Client: The target is bacteriophage lambda head decoration protein D: MSNASNYTEDRTLDFWLKNNSASSTSPSTVFLALFTSTDSTGGTAENLEAGILSNEVTTSGTAYVRQSIAFGTISNGSVASSGTVTYATATANYGTVTHVAIMDTNSTSDSAGAGNVLFYGALTSAKTIESGDTFQIQAGSLTVSLA

The starting minibinder is: KVEFNDEPVLYRRLQDKDGEWHTFLATSDEAYVDIKGKRYRVEENDDGKTYTVTSVEDDDSFIGYKPPQ

Predicted complex (target, then binder):
């Protein structure tokens, strides 16, 4: 499963193969988090697979807050985002955003309890987000699939 | 897998010489803004603070300003 985190993979196997009902508890809302460039050794994708959030955009002075993301009808193991995800107009530079992650909480990595990565993926092209910019992911533009 | 069907969008703002703010869609290739029915090309300057804003129709051009950091 490319782009499912280790957390999601483990819970999926635990739920279906190990009869562990604790793995059936789903978040009521999921959130889209933004991540900047890869670190020197592991890269942002490798970190996100392991649930490491070190490259998340800081909330300190940027107005960045994880935004909820809704999904439409699931069909044949695939689902697309159903609403537009709009971040607040940045009040300071985010940096160059390269990846997103779908999180089970809106608490950011700047705070305790920053949550679990469920799925992650790279942007088609990196986006440098500067003060005064408004970043959006249009309805239908983000697809999650299991195959 | 997680994939994007469409490129995420980025809206930016510049302030013109009269102090008015204009929002434009920034892309990786070219950026344009329409001001009073006239189309201008927007190019970011090396200072990281300004844009060179050039009419596509004539010789009109001006320096636009980024929002404060």
């Amino acid at each position: 499963m490319s782009n499912a985190s280790n957390y999601t993979e483990d819970r999926t196997l635990d739920f279906w193969l190990k009869n562990n009902s604790a793995s059936s508890t789903s978040p009521s809302t999921v959130f889209l988090a933004l991540f900047t460039s890869t670190d020197s050794t592991g890269g942002t994708a490798e970190n996100l697979e392991a649930g490491i959030l070190s490259n998340e955009v800081t909330t300190s002075g940027t107005a960045y807050v994880r935004q909820s993301i809704a999904f439409g009808t699931i069909s044949n193991g695939s689902v697309a985002s159903s609403g537009t995800v709009t971040y607040a107009t940045a009040t300071a530079n985010y940096g160059t955003v390269t990846h997103v992650a779908i999180m089970d909480t809106n608490s950011t990595s700047d705070s305790a309890g920053a949550g679990n990565v469920l799925f992650y993926g790279a942007l088609t092209s990196a986006k440098t987000i500067e003060s005064g910019d408004t970043f959006q992911i249009q309805a239908g533009s983000l697809t999650v699939s299991l195959a | 897998k997680v994939e994007f069907n469409d490129e995420p969008v980025l809206y930016r703002r510049l302030q013109d010489k009269d102090g008015e703010w204009h929002t434009f869609l920034a892309t990786s290739d070219e950026a344009y803004v329409d001001i009073k029915g006239k189309r201008y090309r927007v190019e970011e300057n090396d200072d990281g603070k300004t844009y060179t804003v050039t009419s596509v129709e004539d010789d009109d051009s001006f320096i636009g300003y980024k929002p404060p950091q």

Where do they meet?

Consultant: The binder's first two strands pair, backbone to backbone, with the target's stretch from T134 to S145. Binder V2 and F4 rest on a largely hydrophobic patch, while its R12 and C-terminal tail lie by the target loop around E130. Every structure and effect on binding here comes from computation, not experiment.

Client: Is the binder any worse after V9A+P68G?

Consultant: No, it is predicted to bind about the same, so the starting design remains the incumbent. In the second strand, A9 keeps the backbone pairing with target Q136 but loses side-chain packing there. The tail's hydrogen bond to target S131 also goes, apparently at little cost.

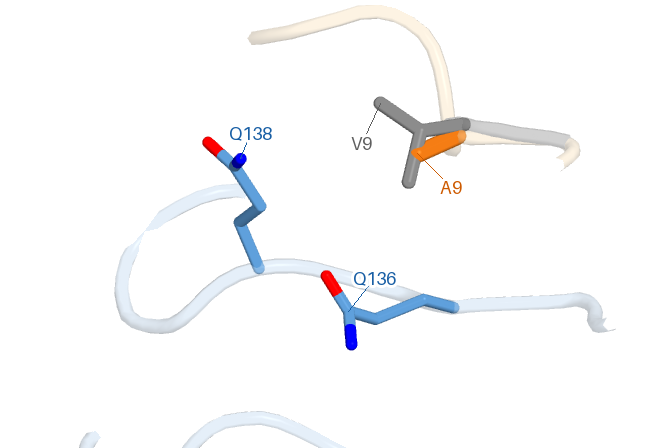
V9A beside target Q136 and Q138, with the old side chain gray, the new one orange and target residues blue. These views use one predicted model apiece and draw its polar contacts as dashes; some don't hold up in repeat predictions, and the text doesn't count them.

Client: How does E3S+P8I affect recognition of the target?

Consultant: Predicted recognition suffers. S3 preserves the first strand's backbone pairing, but I8, in the following loop, trades target I137 for K127. Binder F4 loses I137 too, so proline may help seat this hydrophobic cluster.

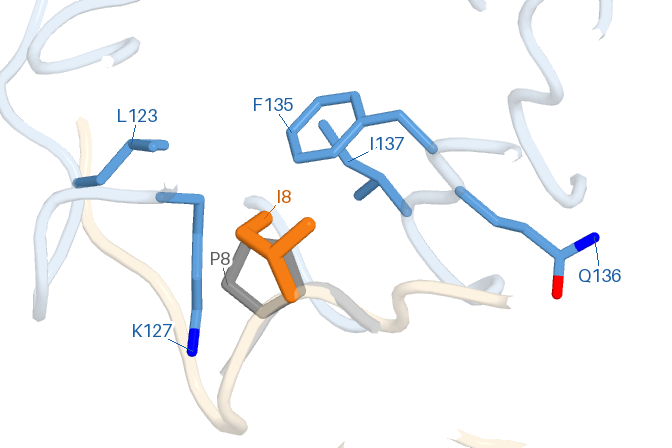
P8I with target K127, F135 and I137.

Client: Is P8V+V9S+Y11R+V56D an upgrade?

Consultant: No, a predicted downgrade. V8 retains proline's partners, S9 hydrogen-bonds to target Q138, R11 packs against target T134, and D56 sits off the interface. However, binder R12 and P68 lose hydrogen bonds to target T128 and S131, which may outweigh the gains.

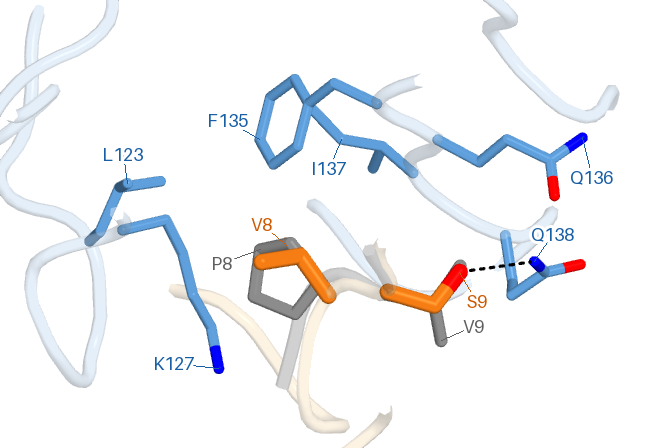
P8V+V9S with target F135, Q136, I137 and Q138.

Client: Does K1S+V9I+R13K+A31D leave affinity intact?

Consultant: Predicted affinity actually increases, making this the new incumbent. S1 adds a side-chain hydrogen bond to target S145, though the backbone link to target S2 goes. The strand-friendly I9 shifts its packing from target Q136 to Q138, K13 settles against target G132, and D31 makes no steady contact. No single mutation can take the credit.

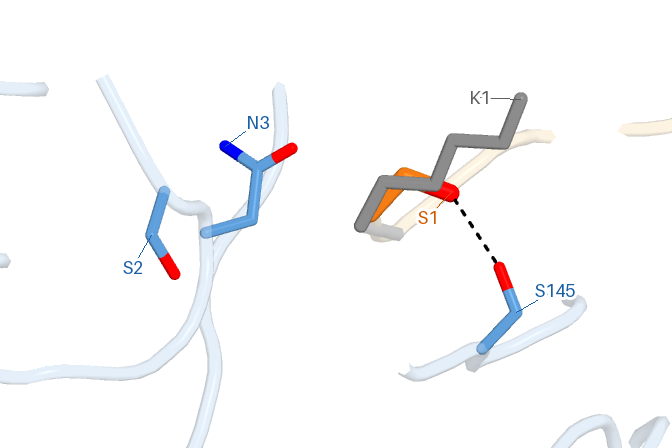
K1S with target S2, N3 and S145.

Client: Is F4V+L10M+R12K+K13R likely to make the binder stickier?

Consultant: No, it is predicted to be far less sticky, with no reliable bound arrangement. Valine probably cannot fill F4's place among target V100, L123, I137 and L142. Lysine may also fail to reproduce R12's network with target T128, E130 and D133.

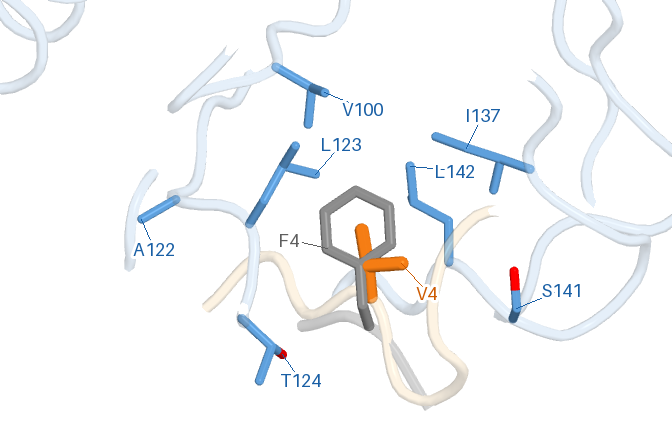
F4V with target V100, L123, I137 and L142.

Client: Would N5M+P67V leave binding unaffected?

Consultant: No, predicted binding drops sharply. In the loop after the first strand, N5's amide hydrogen-bonds to target G140 and T143, which methionine cannot mimic. In the tail, V67 only grazes target S131 and G132, where proline nestled. Either loss could matter.

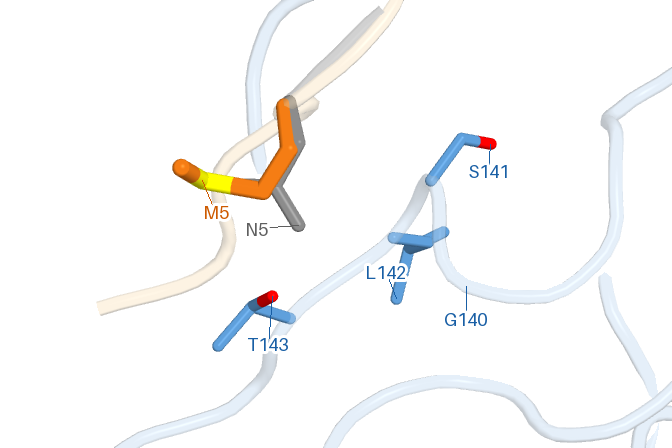
N5M with target G140, S141 and T143.

Client: Is the binder worse after E7P+H22N?

Consultant: No, it is predicted to bind better and becomes the incumbent. The contacts don't explain this: P7 gives up a hydrogen bond to target S125 and a salt bridge to target K127, while position 22 stays off the interface. Proline may stiffen the loop in a useful shape.

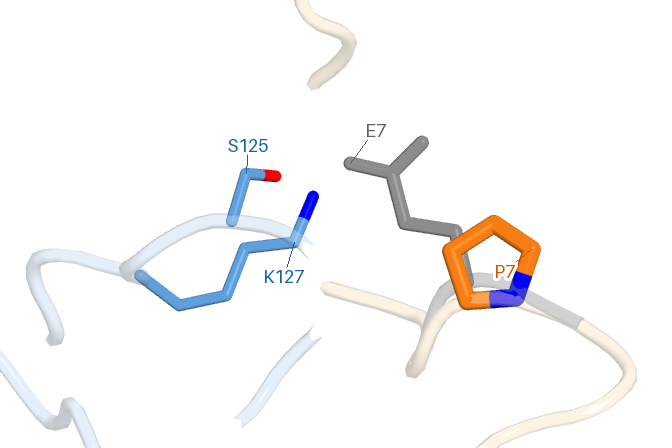
E7P with target S125 and K127.

Client: Can you help me understand what D6K+P67F does to recognition?

Consultant: Predicted recognition improves, and both mutations join the incumbent. Loop residue K6 only brushes the target, while F67 offers a broader surface to target S131 and G132. Binder V2 and Y11 gain packing, suggesting a snugger fit along the strands, although N5 loses its bond to target T143.

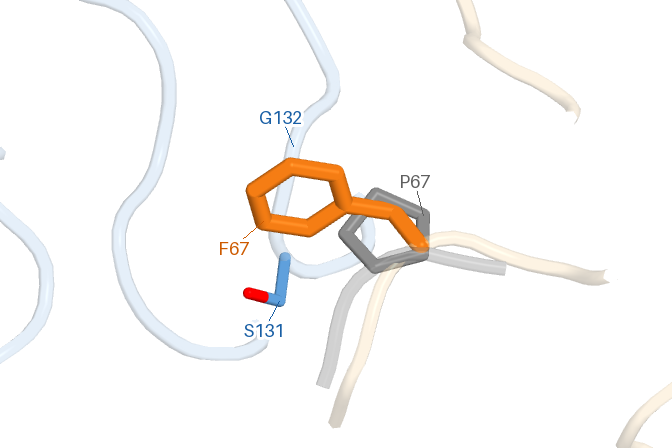
P67F with target S131 and G132.

Client: Would V2N+F4E+P8Q+P68T count as an upgrade?

Consultant: No, a large predicted downgrade, with no convincing complex. Binder V2, F4 and P8 cover hydrophobic target residues including F119, L142 and I137. Burying polar or charged replacements there probably costs too much.

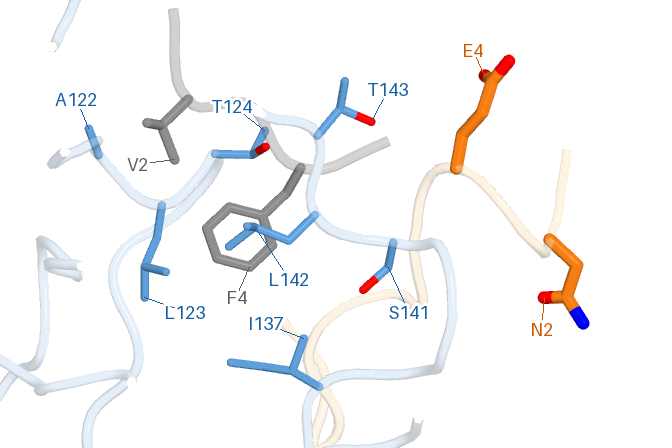
V2N+F4E overlaid on the incumbent's pose, with target L123, I137 and L142.

Client: Does affinity survive V2W+P8E+L10V+Y11R?

Consultant: No, predicted affinity falls steeply, despite added contacts. W2 reaches target V100 and I102, E8 forms a salt bridge with target K127, V10 also touches K127, and R11 hydrogen-bonds to target Q136. Yet binder N5 loses its bond to target G140, and R12 its salt bridge to target E130. The new side chains may displace those existing links.

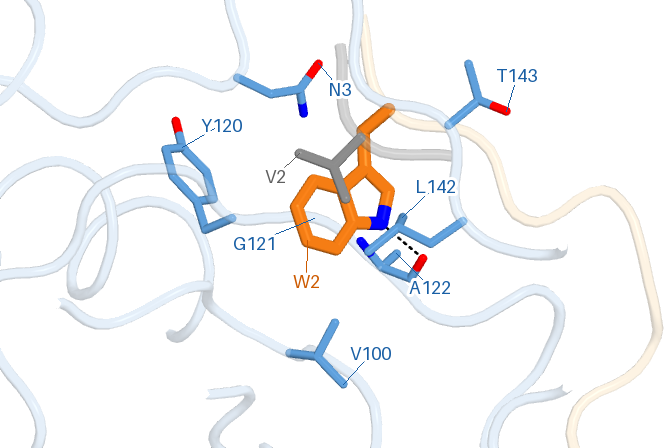
V2W with target V100, Y120, G121 and L142.

Client: Should L10S+R12Y make it stickier?

Consultant: No, the prediction is much less sticky, and no dependable pose emerges. Serine is probably too small and polar to replace L10 against target I129 and F135. Tyrosine lacks the positive charge that pairs R12 with target E130 and D133.

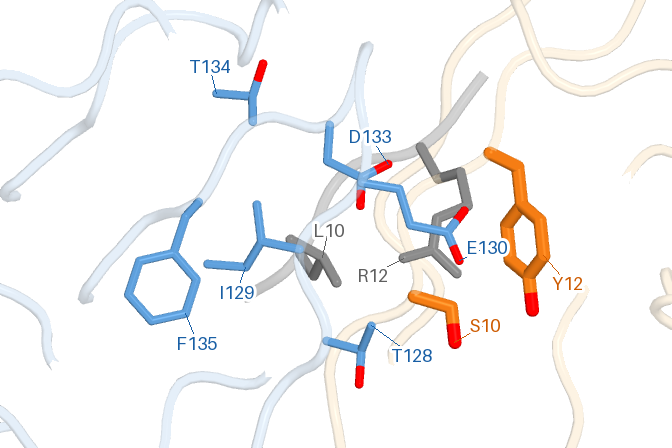
L10S+R12Y overlaid on the incumbent's pose, with target I129, E130, D133 and F135.

Client: Is it true that S1K+I9S leaves binding unaffected?

Consultant: No, binding is expected to drop. Backbone pairing holds, but K1 lacks serine's side-chain bond to target S145, and S9 swaps packing on target Q138 for a hydrogen bond. That exposed bond may be worth little, since water competes for it.

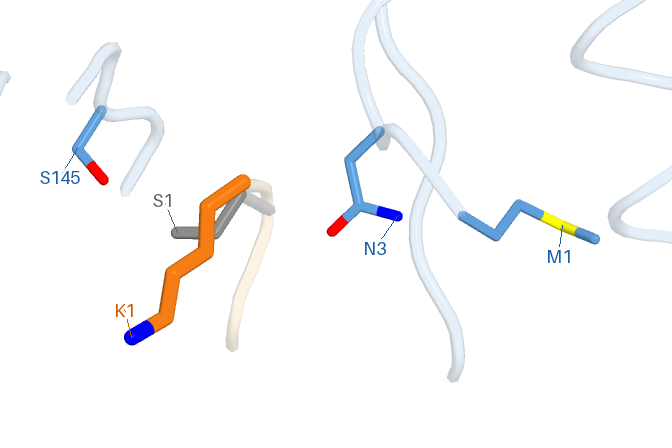
S1K with target M1, N3 and S145.

Client: Is it a worse binder with I9H+F67Q?

Consultant: Yes, far worse in the prediction. H9 both packs against and hydrogen-bonds to target Q138, but Q67 largely gives up phenylalanine's hold on target S131 and G132. Binder Y11 also slips off target T134. The lost packing is a plausible cause.

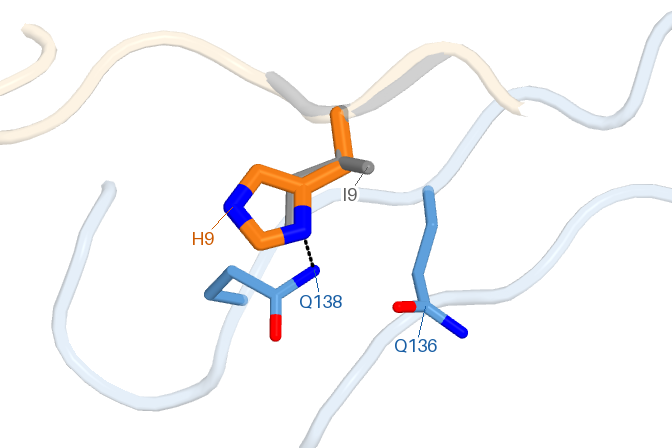
I9H with target Q136 and Q138.

Client: What happens to recognition with S1Y+K6Y?

Consultant: It suffers in the prediction. Y1 packs against target S145 in place of serine's side-chain hydrogen bond, and Y6 gains contact with target G140 and S141. Aromatic bulk may offer little on these small residues, though the contacts give no clear cause.

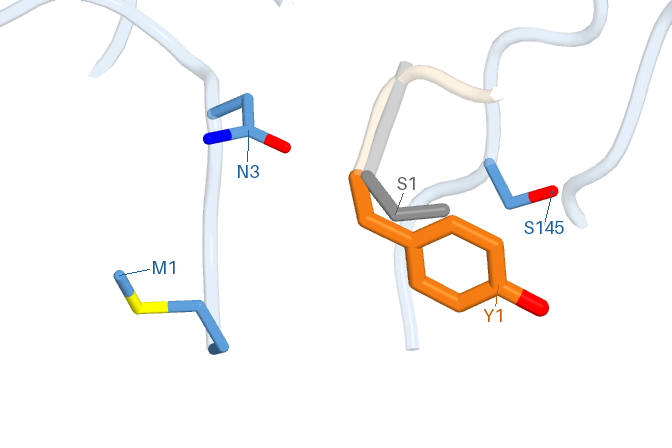
S1Y with target M1, N3 and S145.

Client: Is L10V+K13Q+K66H+Q69K an upgrade?

Consultant: No, a major predicted downgrade. The shorter V10 loses target F135, and H66 reduces the salt bridge with target E130 to a hydrogen bond. Q13 and K69 remain marginal, while binder F67 comes off target S131 and G132. This end of the interface seems to loosen.

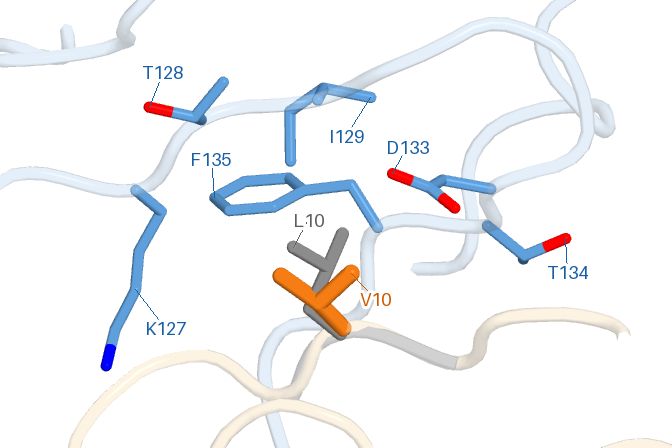
L10V with target K127, I129, D133 and F135.

Client: Does V2A+E3G keep affinity intact?

Consultant: No, computed affinity drops. Alanine loses valine's packing across target F119, Y120, G121, L142 and V144, probably leaving the patch underfilled. G3 still pairs with target T143, but glycine's flexibility may weaken the strand.

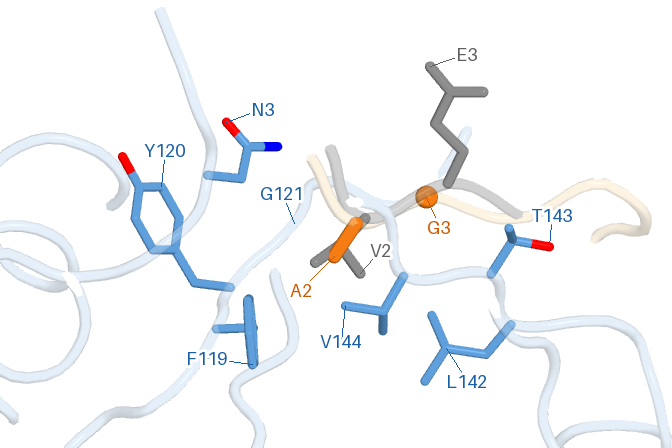
V2A+E3G with target F119, L142, T143 and V144.

Client: Is S1E+K6D+I9V+F67P likely to be stickier?

Consultant: No, it is predicted to be less sticky. E1 lacks the side-chain bond to target S145, and P67 keeps target G132 but loses S131. D6 remains peripheral. Although V9 packs against target Q136 and Q138, neighbouring binder Y11 loses its packing, so several small losses may add up.

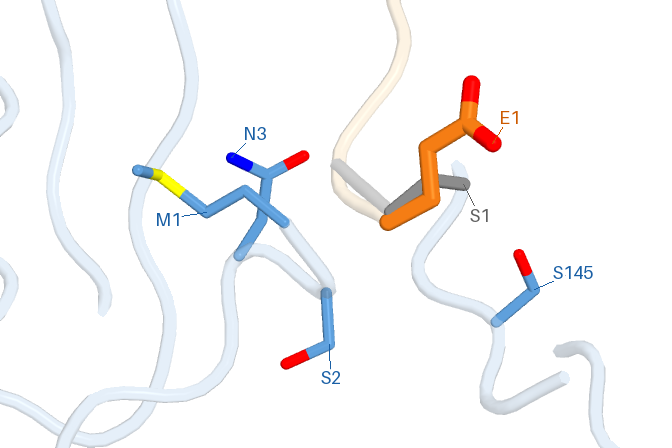
S1E with target M1, S2, N3 and S145.

Client: Would binding be unaffected by K13L+Q69Y?

Consultant: No, modelled binding drops sharply. L13 packs against target G132, which lysine only skimmed, and terminal Y69 loses glutamine's faint contacts. Such modest changes don't account for the size of the drop.

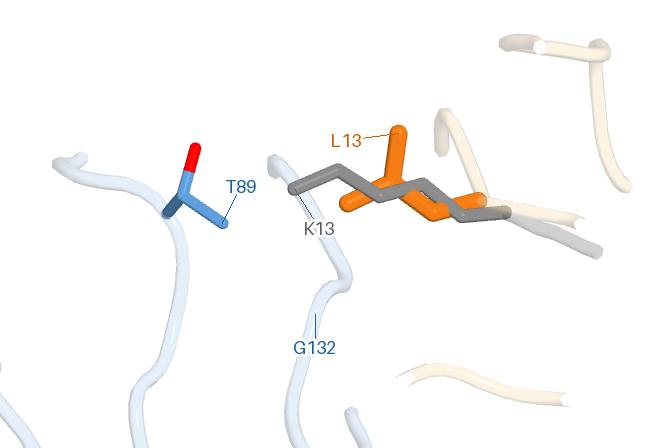
K13L with target T89 and G132.

Client: Is the binder worse after K6H+P7Y+R12L+K13Y?

Consultant: Yes, it is predicted to bind far worse, with no trustworthy pose. Binder positions 6, 7 and 13 had only glancing contacts, so suspicion falls on R12L: leucine can form neither the salt bridges to target E130 and D133 nor the side-chain bond to T128. Losing P7 could also unsettle the loop.

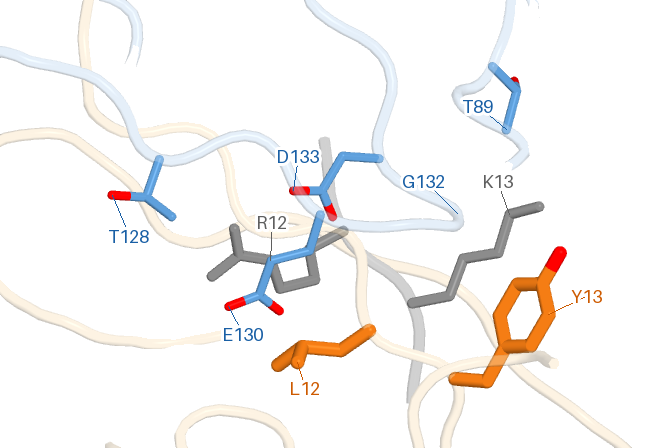
R12L+K13Y overlaid on the incumbent's pose, with target T128, E130, G132 and D133.

Client: Which design comes out best overall?

Consultant: The one carrying K1S+D6K+E7P+V9I+R13K+H22N+A31D+P67F, which is predicted to bind far better than the start, with a confidently modelled interface: SVEFNKPPILYRKLQDKDGEWNTFLATSDEDYVDIKGKRYRVEENDDGKTYTVTSVEDDDSFIGYKFPQ

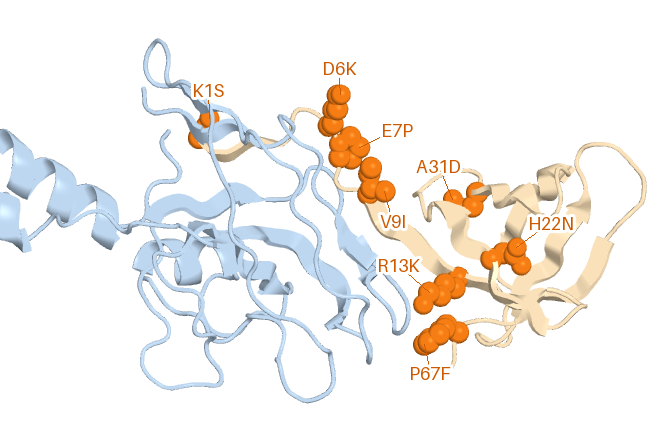
The final complex, with the target pale blue, the binder pale orange and side chains that differ from the start as orange spheres.

Client: So what does this target want from a binder?

Consultant: The predictions favor strands paired along target T134 to S145, with well-fitted hydrophobic side chains. Binder V2 and F4 cover the patch around target L142, while P8 and L10 cover F135 and its neighbours. The favored polar contacts are binder S1 with target S145, N5 with the target G140 backbone, and R12 and K66 with the acidic loop around target E130. Proline at binder position 7, isoleucine at 9 and phenylalanine at 67 also feature in the improved designs.

The mutations all come in groups, so these preferences are inferences. Still, the predictions argue against shrinking the hydrophobic anchors or making them polar, replacing R12, loosening the tail's packing at position 67, or adding contacts at the expense of existing ones.